A nanobody against a DUF7736 domain-containing protein

The starting design was a 118-residue nanobody that rested all three of its CDR loops on a largely helical surface of a DUF7736 domain-containing protein. The target sequence may be just one domain of that protein. All structures and binding effects here came from computation rather than measurement.

Target sequence: MNWKMTMEQLTQEQAIAFHDSGAWKQMGIRERAVFQMAQDRLCMPFSEFHKACEEVLGRPVYTHEFGMNRDGLQAELEGKAKAPTLEEILAMLPAEKTVVLMHNGE

Starting nanobody: EVQLVESGGGLVQPGGSLRLSCTASGMISEILSMGWYRQAPGNQRELAATIDYDGGTIYADSVKGRFTISRDKNTVYLQMNSLKPEDTAVYYCHLEAIPIYRGFTSYWGQGTQVTVSS

Here is the predicted structure of the unmutated complex.
């Protein structure tokens, strides 16, 4: 039986409380990666989210992948996509052209 | 809100050096990366260098070996040595950050002019 986990988004106050209380420490490594990836707001220290993703994926994960390829990282965590090559990762940043990245968190 | 304050630009002769700095301020929970992009007249803005929160760096091929990026807390620096006329551009500070418990957000400075001319 396959079912899609539906995760309600934490409010700002809930995300702060989850982060500050250390509730994320009760989660296993895969649980941390999957939970934070599904949240719009950071609810654990970014370094812990980053480390969890690297442990689950078994590869270094560049910081810009989280901003520029979040859907791809999520698919990779779910086993639906292969890891990108280093060349593909670096191509997410413009080599000789500037890309203005704008994201409104609300 | 989050603000970026850039400084260090100016006029310098070929072969000279400049050091750019950019300080991020405001309600920031996490800084993920900081860096510099540049835009010469008539060109698109392009990467010069970035540094992420754990020290990883990426440089454009055109500046490797001449530019060094570094970061101290909320301030990023770009040491530019052996400057050439083709380095003439407006240099924009870039910040990838998480403001207080929001999603990942990019911020841009207003730009600082670097002119390399005899």
């Amino acid at each position: 039986m396959n079912w899609k986990m539906t995760m309600e988004q934490l409010t700002q106050e809930q995300a702060i409380a989850f982060h500050d209380s250390g509730a994320w420490k009760q989660m296993g490594i895969r649980e941390r990666a999957v939970f934070q990836m599904a949240q719009d707001r950071l609810c654990m220290p970014f370094s812990e989210f980053h480390k969890a993703c690297e442990e689950v994926l078994g590869r270094p994960v560049y910081t810009h992948e989280f901003g520029m390829n979040r859907d791809g990282l999520q698919a990779e965590l779910e086993g639906k996509a292969k890891a990108p090559t280093l060349e593909e990762i670096l191509a997410m940043l413009p080599a000789e052209k500037t890309v203005v990245l704008m994201h409104n968190g609300e | 809100e989050v603000q970026l304050v850039e400084s260090g630009g100016g006029l310098v002769q070929p072969g000279g050096s400049l050091r750019l700095s950019c300080t991020a301020s405001g309600m920031i929970s996490e800084i993920l990366s900081m860096g510099w992009y540049r835009q010469a007249p008539g060109n698109q803005r392009e990467l010069a260098a970035t540094i992420d929160y754990d020290g990883g760096t990426i440089y454009a091929d055109s500046v490797k070996g001449r530019f060094t990026i570094s970061r101290d807390k909320n301030t990023v620096y770009l040491q530019m040595n052996s400057l050439k006329p083709e380095d003439t551009a407006v240099y924009y500070c870039h910040l990838e950050a998480i403001p207080i418990y929001r999603g990942f957000t990019s911020y841009w400075g207003q730009g600082t002019q670097v002119t390399v001319s005899s």

Numbering runs sequentially along each chain and follows no antibody scheme. The binder's Glu30 and Leu32 (CDR1), Tyr53 (CDR2) and Phe104 (CDR3) gathered around target Phe46. Binder Asp52 lay against target Thr63, while Ile98 and Tyr101 of CDR3 met target Leu42 and Gln12, respectively. Each design mutated the current lead, at first this nanobody, and was compared with it.

Mutating Tyr53 to Phe in CDR2 lowered computed binding. The tyrosine had lain against target Phe46, Ser47 and His50 and hydrogen-bonded to His50. The variant could not be placed reliably, but phenylalanine lacks only the hydroxyl, which suggests that this bond mattered.

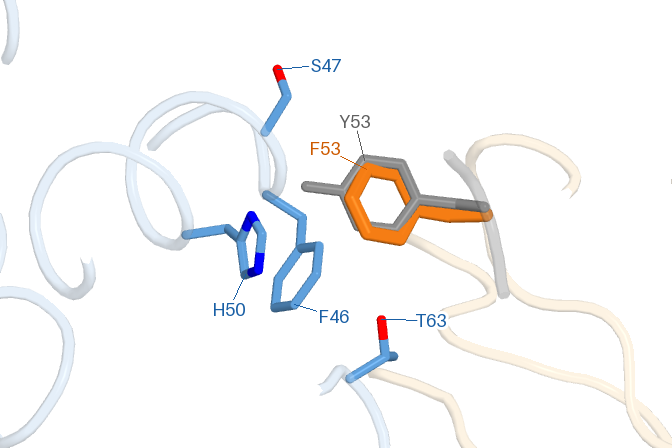
Tyr53 to Phe near target Phe46, Ser47 and His50, with the old side chain gray, the new one orange and target residues blue. Only one of the repeated predictions is pictured each time, with dashes for its possible hydrogen bonds; some don't hold up in repeat predictions, and the text doesn't count them.

With Tyr53 to Asn, computed binding also went down, and the pose was again uncertain. Asparagine can hydrogen-bond, but it is probably too short to replace a ring that both covers target Phe46 and reaches His50.

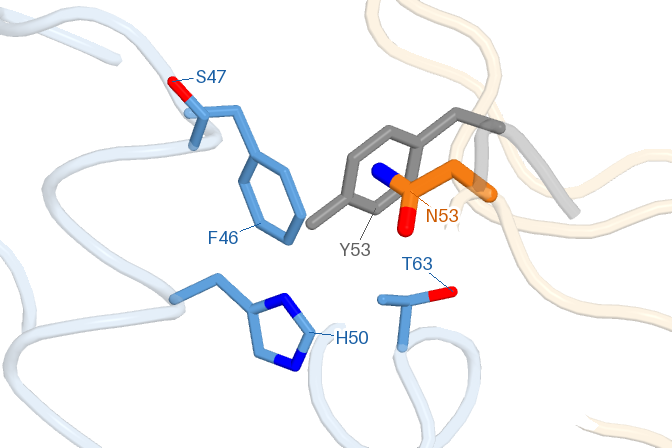
Tyr53 to Asn beside target Phe46, Ser47 and His50.

Changing Tyr101 to Thr in CDR3 sent computed binding up sharply. Threonine kept the contact with target Gln12, and its backbone gained a hydrogen bond to target Arg41. The pose shifted, bringing binder Arg102 against target Ala15 and Ile16 and binder Gln3 against target Met102, although Glu30 and Phe104 gave up some contacts. The smaller side chain may have let the loop settle closer. This design became the current lead.

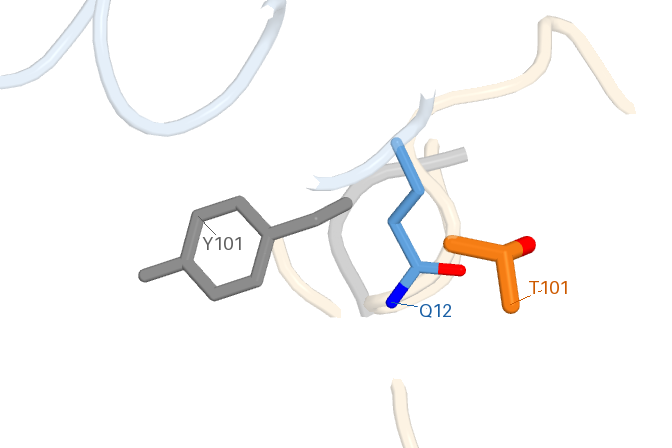
Tyr101 to Thr at target Gln12, with the old binder laid onto the new pose.

Computed binding went down for Ser33 to Glu in CDR1. Serine had only grazed target Thr63, whereas glutamate hydrogen-bonded to the side chain and backbone of target His64. However, the binder moved, losing Glu30's bond to the target Phe46 backbone and Arg102's contact with target Ala15. Those losses may have outweighed the new bonds.

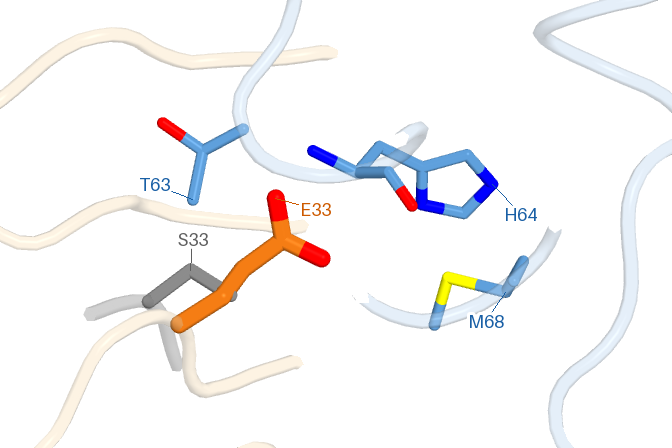
Ser33 to Glu near target Thr63, His64 and Met68.

Tyr53 to Asn, this time in the Thr101 lead, brought computed binding down steeply. No dependable pose emerged to replace the tyrosine's contacts with target Phe46, Ser47 and His50, so the change in CDR3 had apparently not made them dispensable.

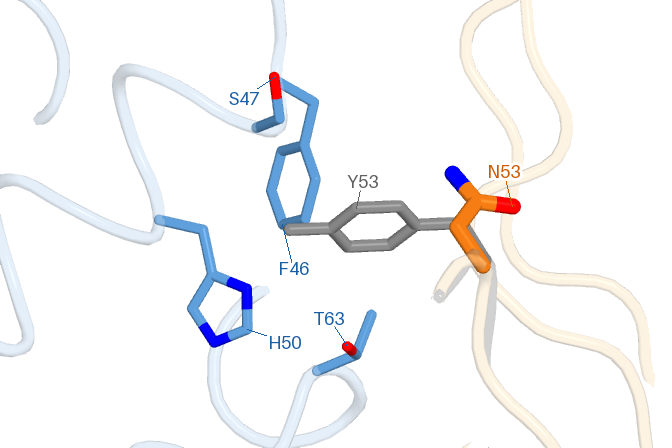
Tyr53 to Asn near target Phe46, Ser47 and His50, with the variant laid onto the earlier pose.

The next design combined Glu30 to Arg, Ile58 to Asn and Thr101 to Arg, one in each CDR, and computed binding went far down. Glu30 had bonded to the target Phe46 backbone, Ile58 had lain against target Tyr62 and Leu90, and Thr101 had engaged target Gln12 and Arg41. With three mutations and no trustworthy pose, the cause could not be isolated.

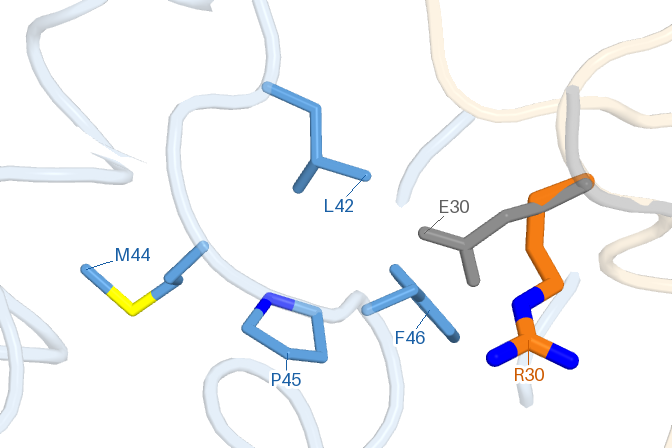
Glu30 to Arg near target Leu42, Pro45 and Phe46, with the variant laid onto the earlier pose.

Together, Leu32 to Phe, Ile58 to Thr and Tyr107 to Glu in CDR3 drove computed binding down heavily. The original residues had touched target Phe46, the Tyr62 and Leu90 pair, and Thr98, respectively. Crowding at 32 or lost nonpolar surface at the other two could be responsible, but the placement was too uncertain to tell.

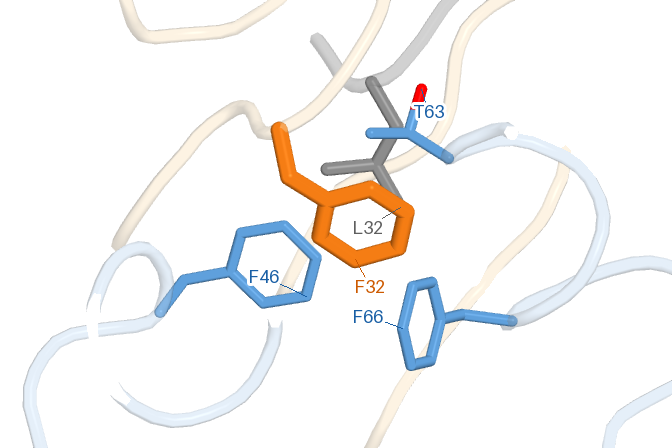
Leu32 to Phe beside target Phe46, Thr63 and Phe66.

For Arg102 to Leu in CDR3, computed binding dropped a long way. Arginine had stretched along target Ala15, Ile16 and Arg41 and bonded to the target Leu42 backbone through both its own backbone and its side chain. Leucine merely brushed target Asp40 and Arg41 in a shifted pose, and binder Thr101 lost its bond to Arg41. Arginine's polar tip probably helped fasten the loop.

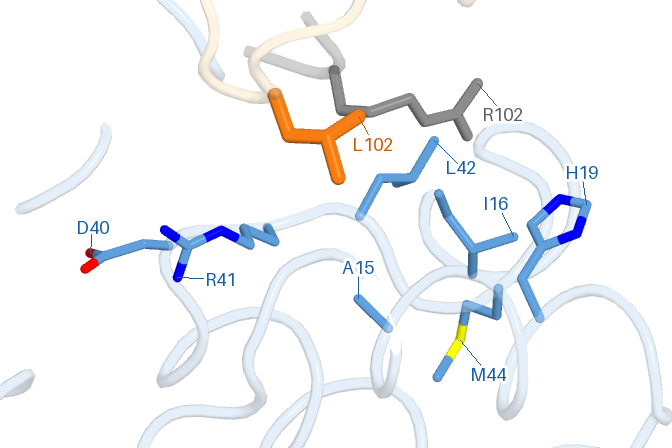
Arg102 to Leu near target Ala15, Ile16, Arg41 and Leu42.

Thr105 to Ser in CDR3 raised computed binding. Neither residue made lasting contact with the target, so local contacts do not explain the result. The pose shifted, and binder Thr50 and Glu96 gained hydrogen bonds to target His64, suggesting an indirect effect. Ser105 was carried forward.

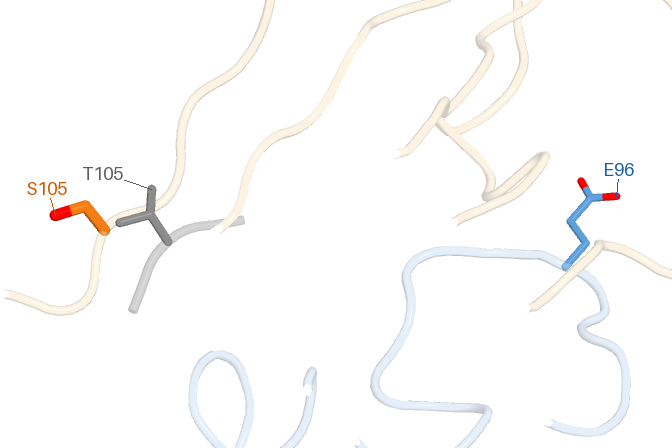
Thr105 to Ser, shown with target Glu96.

When Leu32 to Ile, Tyr53 to Asp and Phe104 to Trp were combined, computed binding went down steeply. All three original residues had touched target Phe46, and Phe104 had also met target Leu42, Phe49 and Arg70. The variant had no reliable placement. Losing Tyr53 might have been enough, given the earlier designs, but the mutations could not be separated.

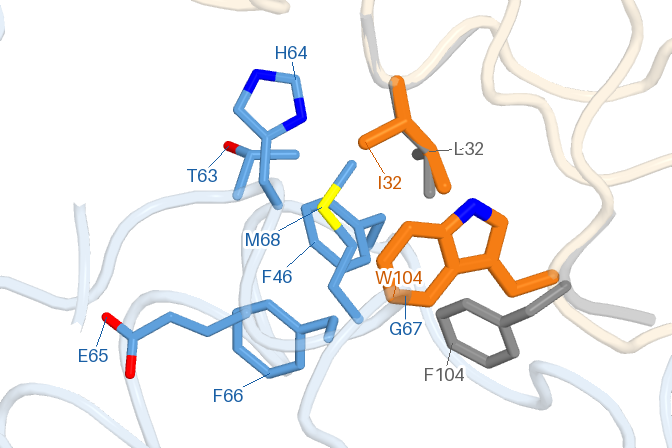
Phe104 to Trp and Leu32 to Ile near target Phe46, Thr63 and Phe66, with the variant laid onto the earlier pose.

When Ser33 to Glu, Gly56 to Lys in CDR2 and Gly103 to Asn in CDR3 were combined, computed binding went up. Lys56 reached target Tyr62, where glycine had made no lasting contact. Asn103 lay against target Val100, whereas glycine had skimmed target Asp40 and Arg41. Glu33, like the serine, only grazed target His64. Binder Ser106 gained a backbone-to-backbone bond with target Val99 and Tyr107 met target Thr98, while Thr50 and Glu96 lost their bonds to target His64. No single mutation could be credited, and all three entered the current lead.

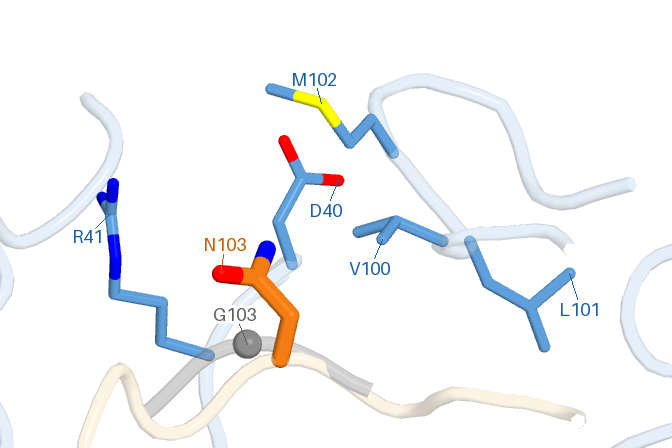
Gly103 to Asn near target Asp40, Arg41 and Val100.

Replacing Phe104 with Ala took computed binding far down. The ring had sat among target Leu42, Phe46, Phe49 and Leu101, with a backbone bond to Leu101. Alanine made only glancing contact with target Asp40, and binder Ser106 and Tyr107 lost their hold on target Val99 and Thr98. A methyl group was presumably too small for this hydrophobic pocket.

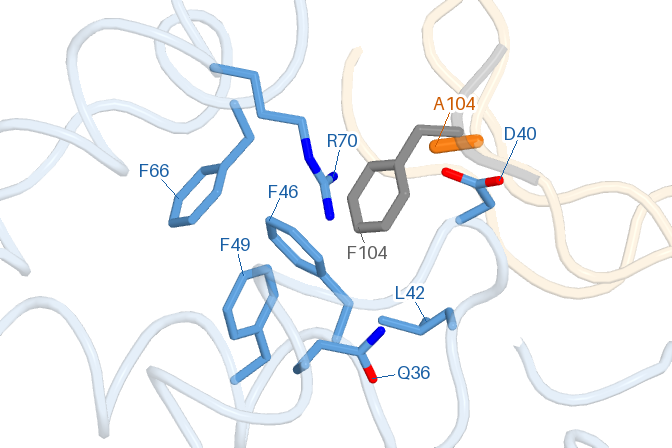
Phe104 to Ala among target Asp40, Leu42, Phe46 and Phe49.

Computed binding fell sharply with Glu30 to Phe in CDR1. Phenylalanine still touched target Phe46 but could not reproduce glutamate's hydrogen bond to its backbone, and binder Ser106 lost its bond to target Val99. The site seems to need a hydrogen-bond acceptor more than added nonpolar surface.

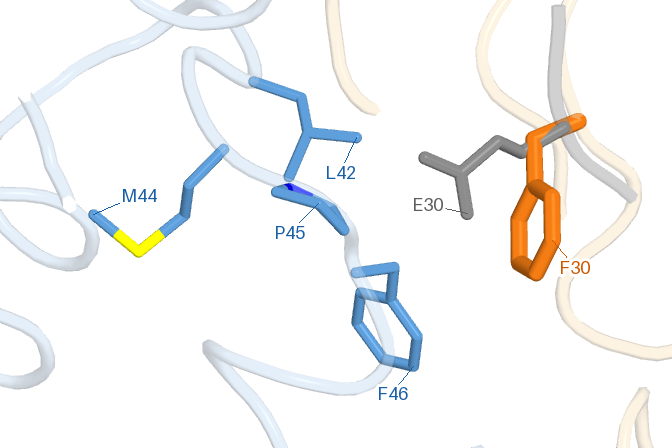
Glu30 to Phe beside target Leu42, Pro45 and Phe46.

Leu32 to Ala in CDR1 moved computed binding down. Alanine remained against target Phe46, but the pose shifted, separating binder Glu30 from Phe46, Phe104 from target Phe49 and Ser106 from target Val99. Leucine's size and shape may have helped seat the binder.

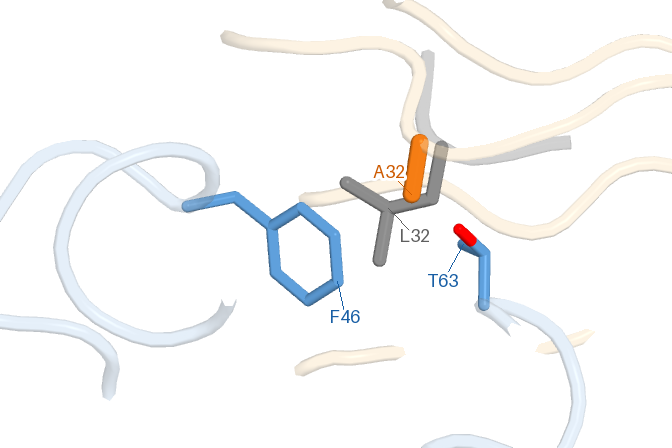
Leu32 to Ala next to target Phe46 and Thr63.

Under Arg102 to Met, computed binding went down heavily. Methionine kept the backbone-to-backbone bond with target Leu42 and lay along target Ile16, His19 and Arg41. Arginine's side-chain bond to Leu42 and its contact with target Ala15 were gone, and the pose shifted. A long, greasy side chain was apparently not enough.

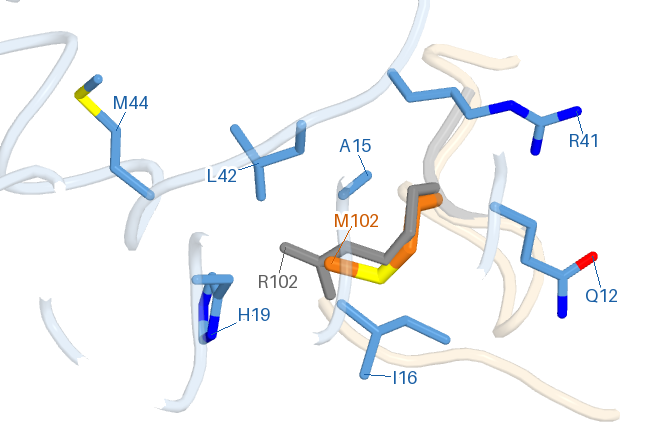
Arg102 to Met near target Ala15, Ile16, His19, Arg41 and Leu42.

Three CDR3 mutations, Arg102 to Leu, Phe104 to Tyr and Ser106 to Glu, together lowered computed binding. This time leucine kept arginine's contacts, except for the side-chain bond to target Leu42. In a shifted pose, Tyr104 left the hydrophobic pocket for target Gly67, and Glu106 lost the backbone bond to target Val99, only skimming target Met68 and Pro94. The contacts do not explain why this drop was smaller than the earlier one for Leu102 alone.

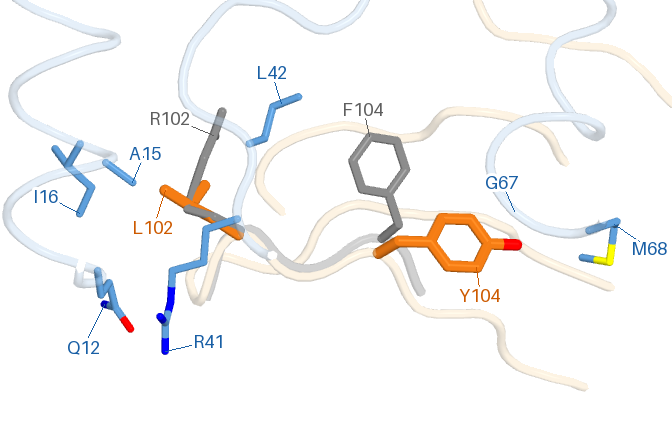
Arg102 to Leu and Phe104 to Tyr near target Ile16, Arg41, Leu42 and Gly67.

The best design overall carried Ser33 to Glu, Gly56 to Lys, Tyr101 to Thr, Gly103 to Asn and Thr105 to Ser. Its computed binding was far above that of the start, and its interface was predicted with confidence.

Final nanobody: EVQLVESGGGLVQPGGSLRLSCTASGMISEILEMGWYRQAPGNQRELAATIDYDGKTIYADSVKGRFTISRDKNTVYLQMNSLKPEDTAVYYCHLEAIPITRNFSSYWGQGTQVTVSS

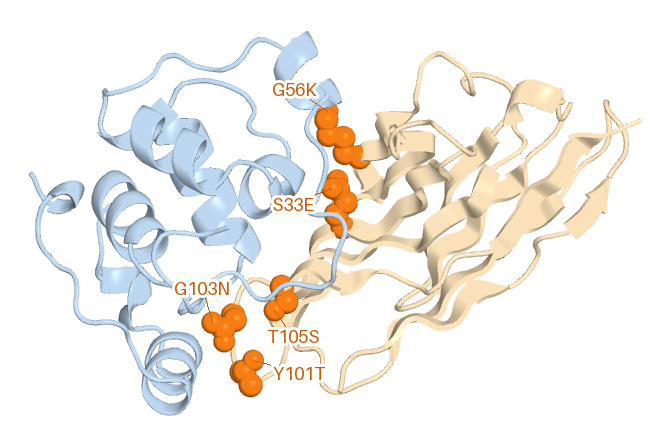
The whole final complex, with the target pale blue, the binder pale orange and side chains that differ from the start as orange spheres.

The predictions favored a binder that surrounds target Phe46, with an acceptor such as Glu30 for its backbone, a mid-sized aliphatic Leu32 beside it, Tyr53 reaching on to target His50, and Phe104 filling the pocket Phe46 forms with target Leu42 and Phe49. In CDR3, they favored a compact threonine at 101, a long hydrogen-bond donor at 102 for the target Leu42 backbone, and serine over threonine at 105. Binder residues 103 to 108 also lay along target residues 94 to 101, and Lys56 and Ile58 met target Tyr62, although those contacts were less directly tested. By these predictions, a design should avoid shrinking the side chains at 32, 53 and 104, trading the polar groups at 30, 53 and 102 for nonpolar ones, or gaining bonds to target His64 at the expense of the main contacts.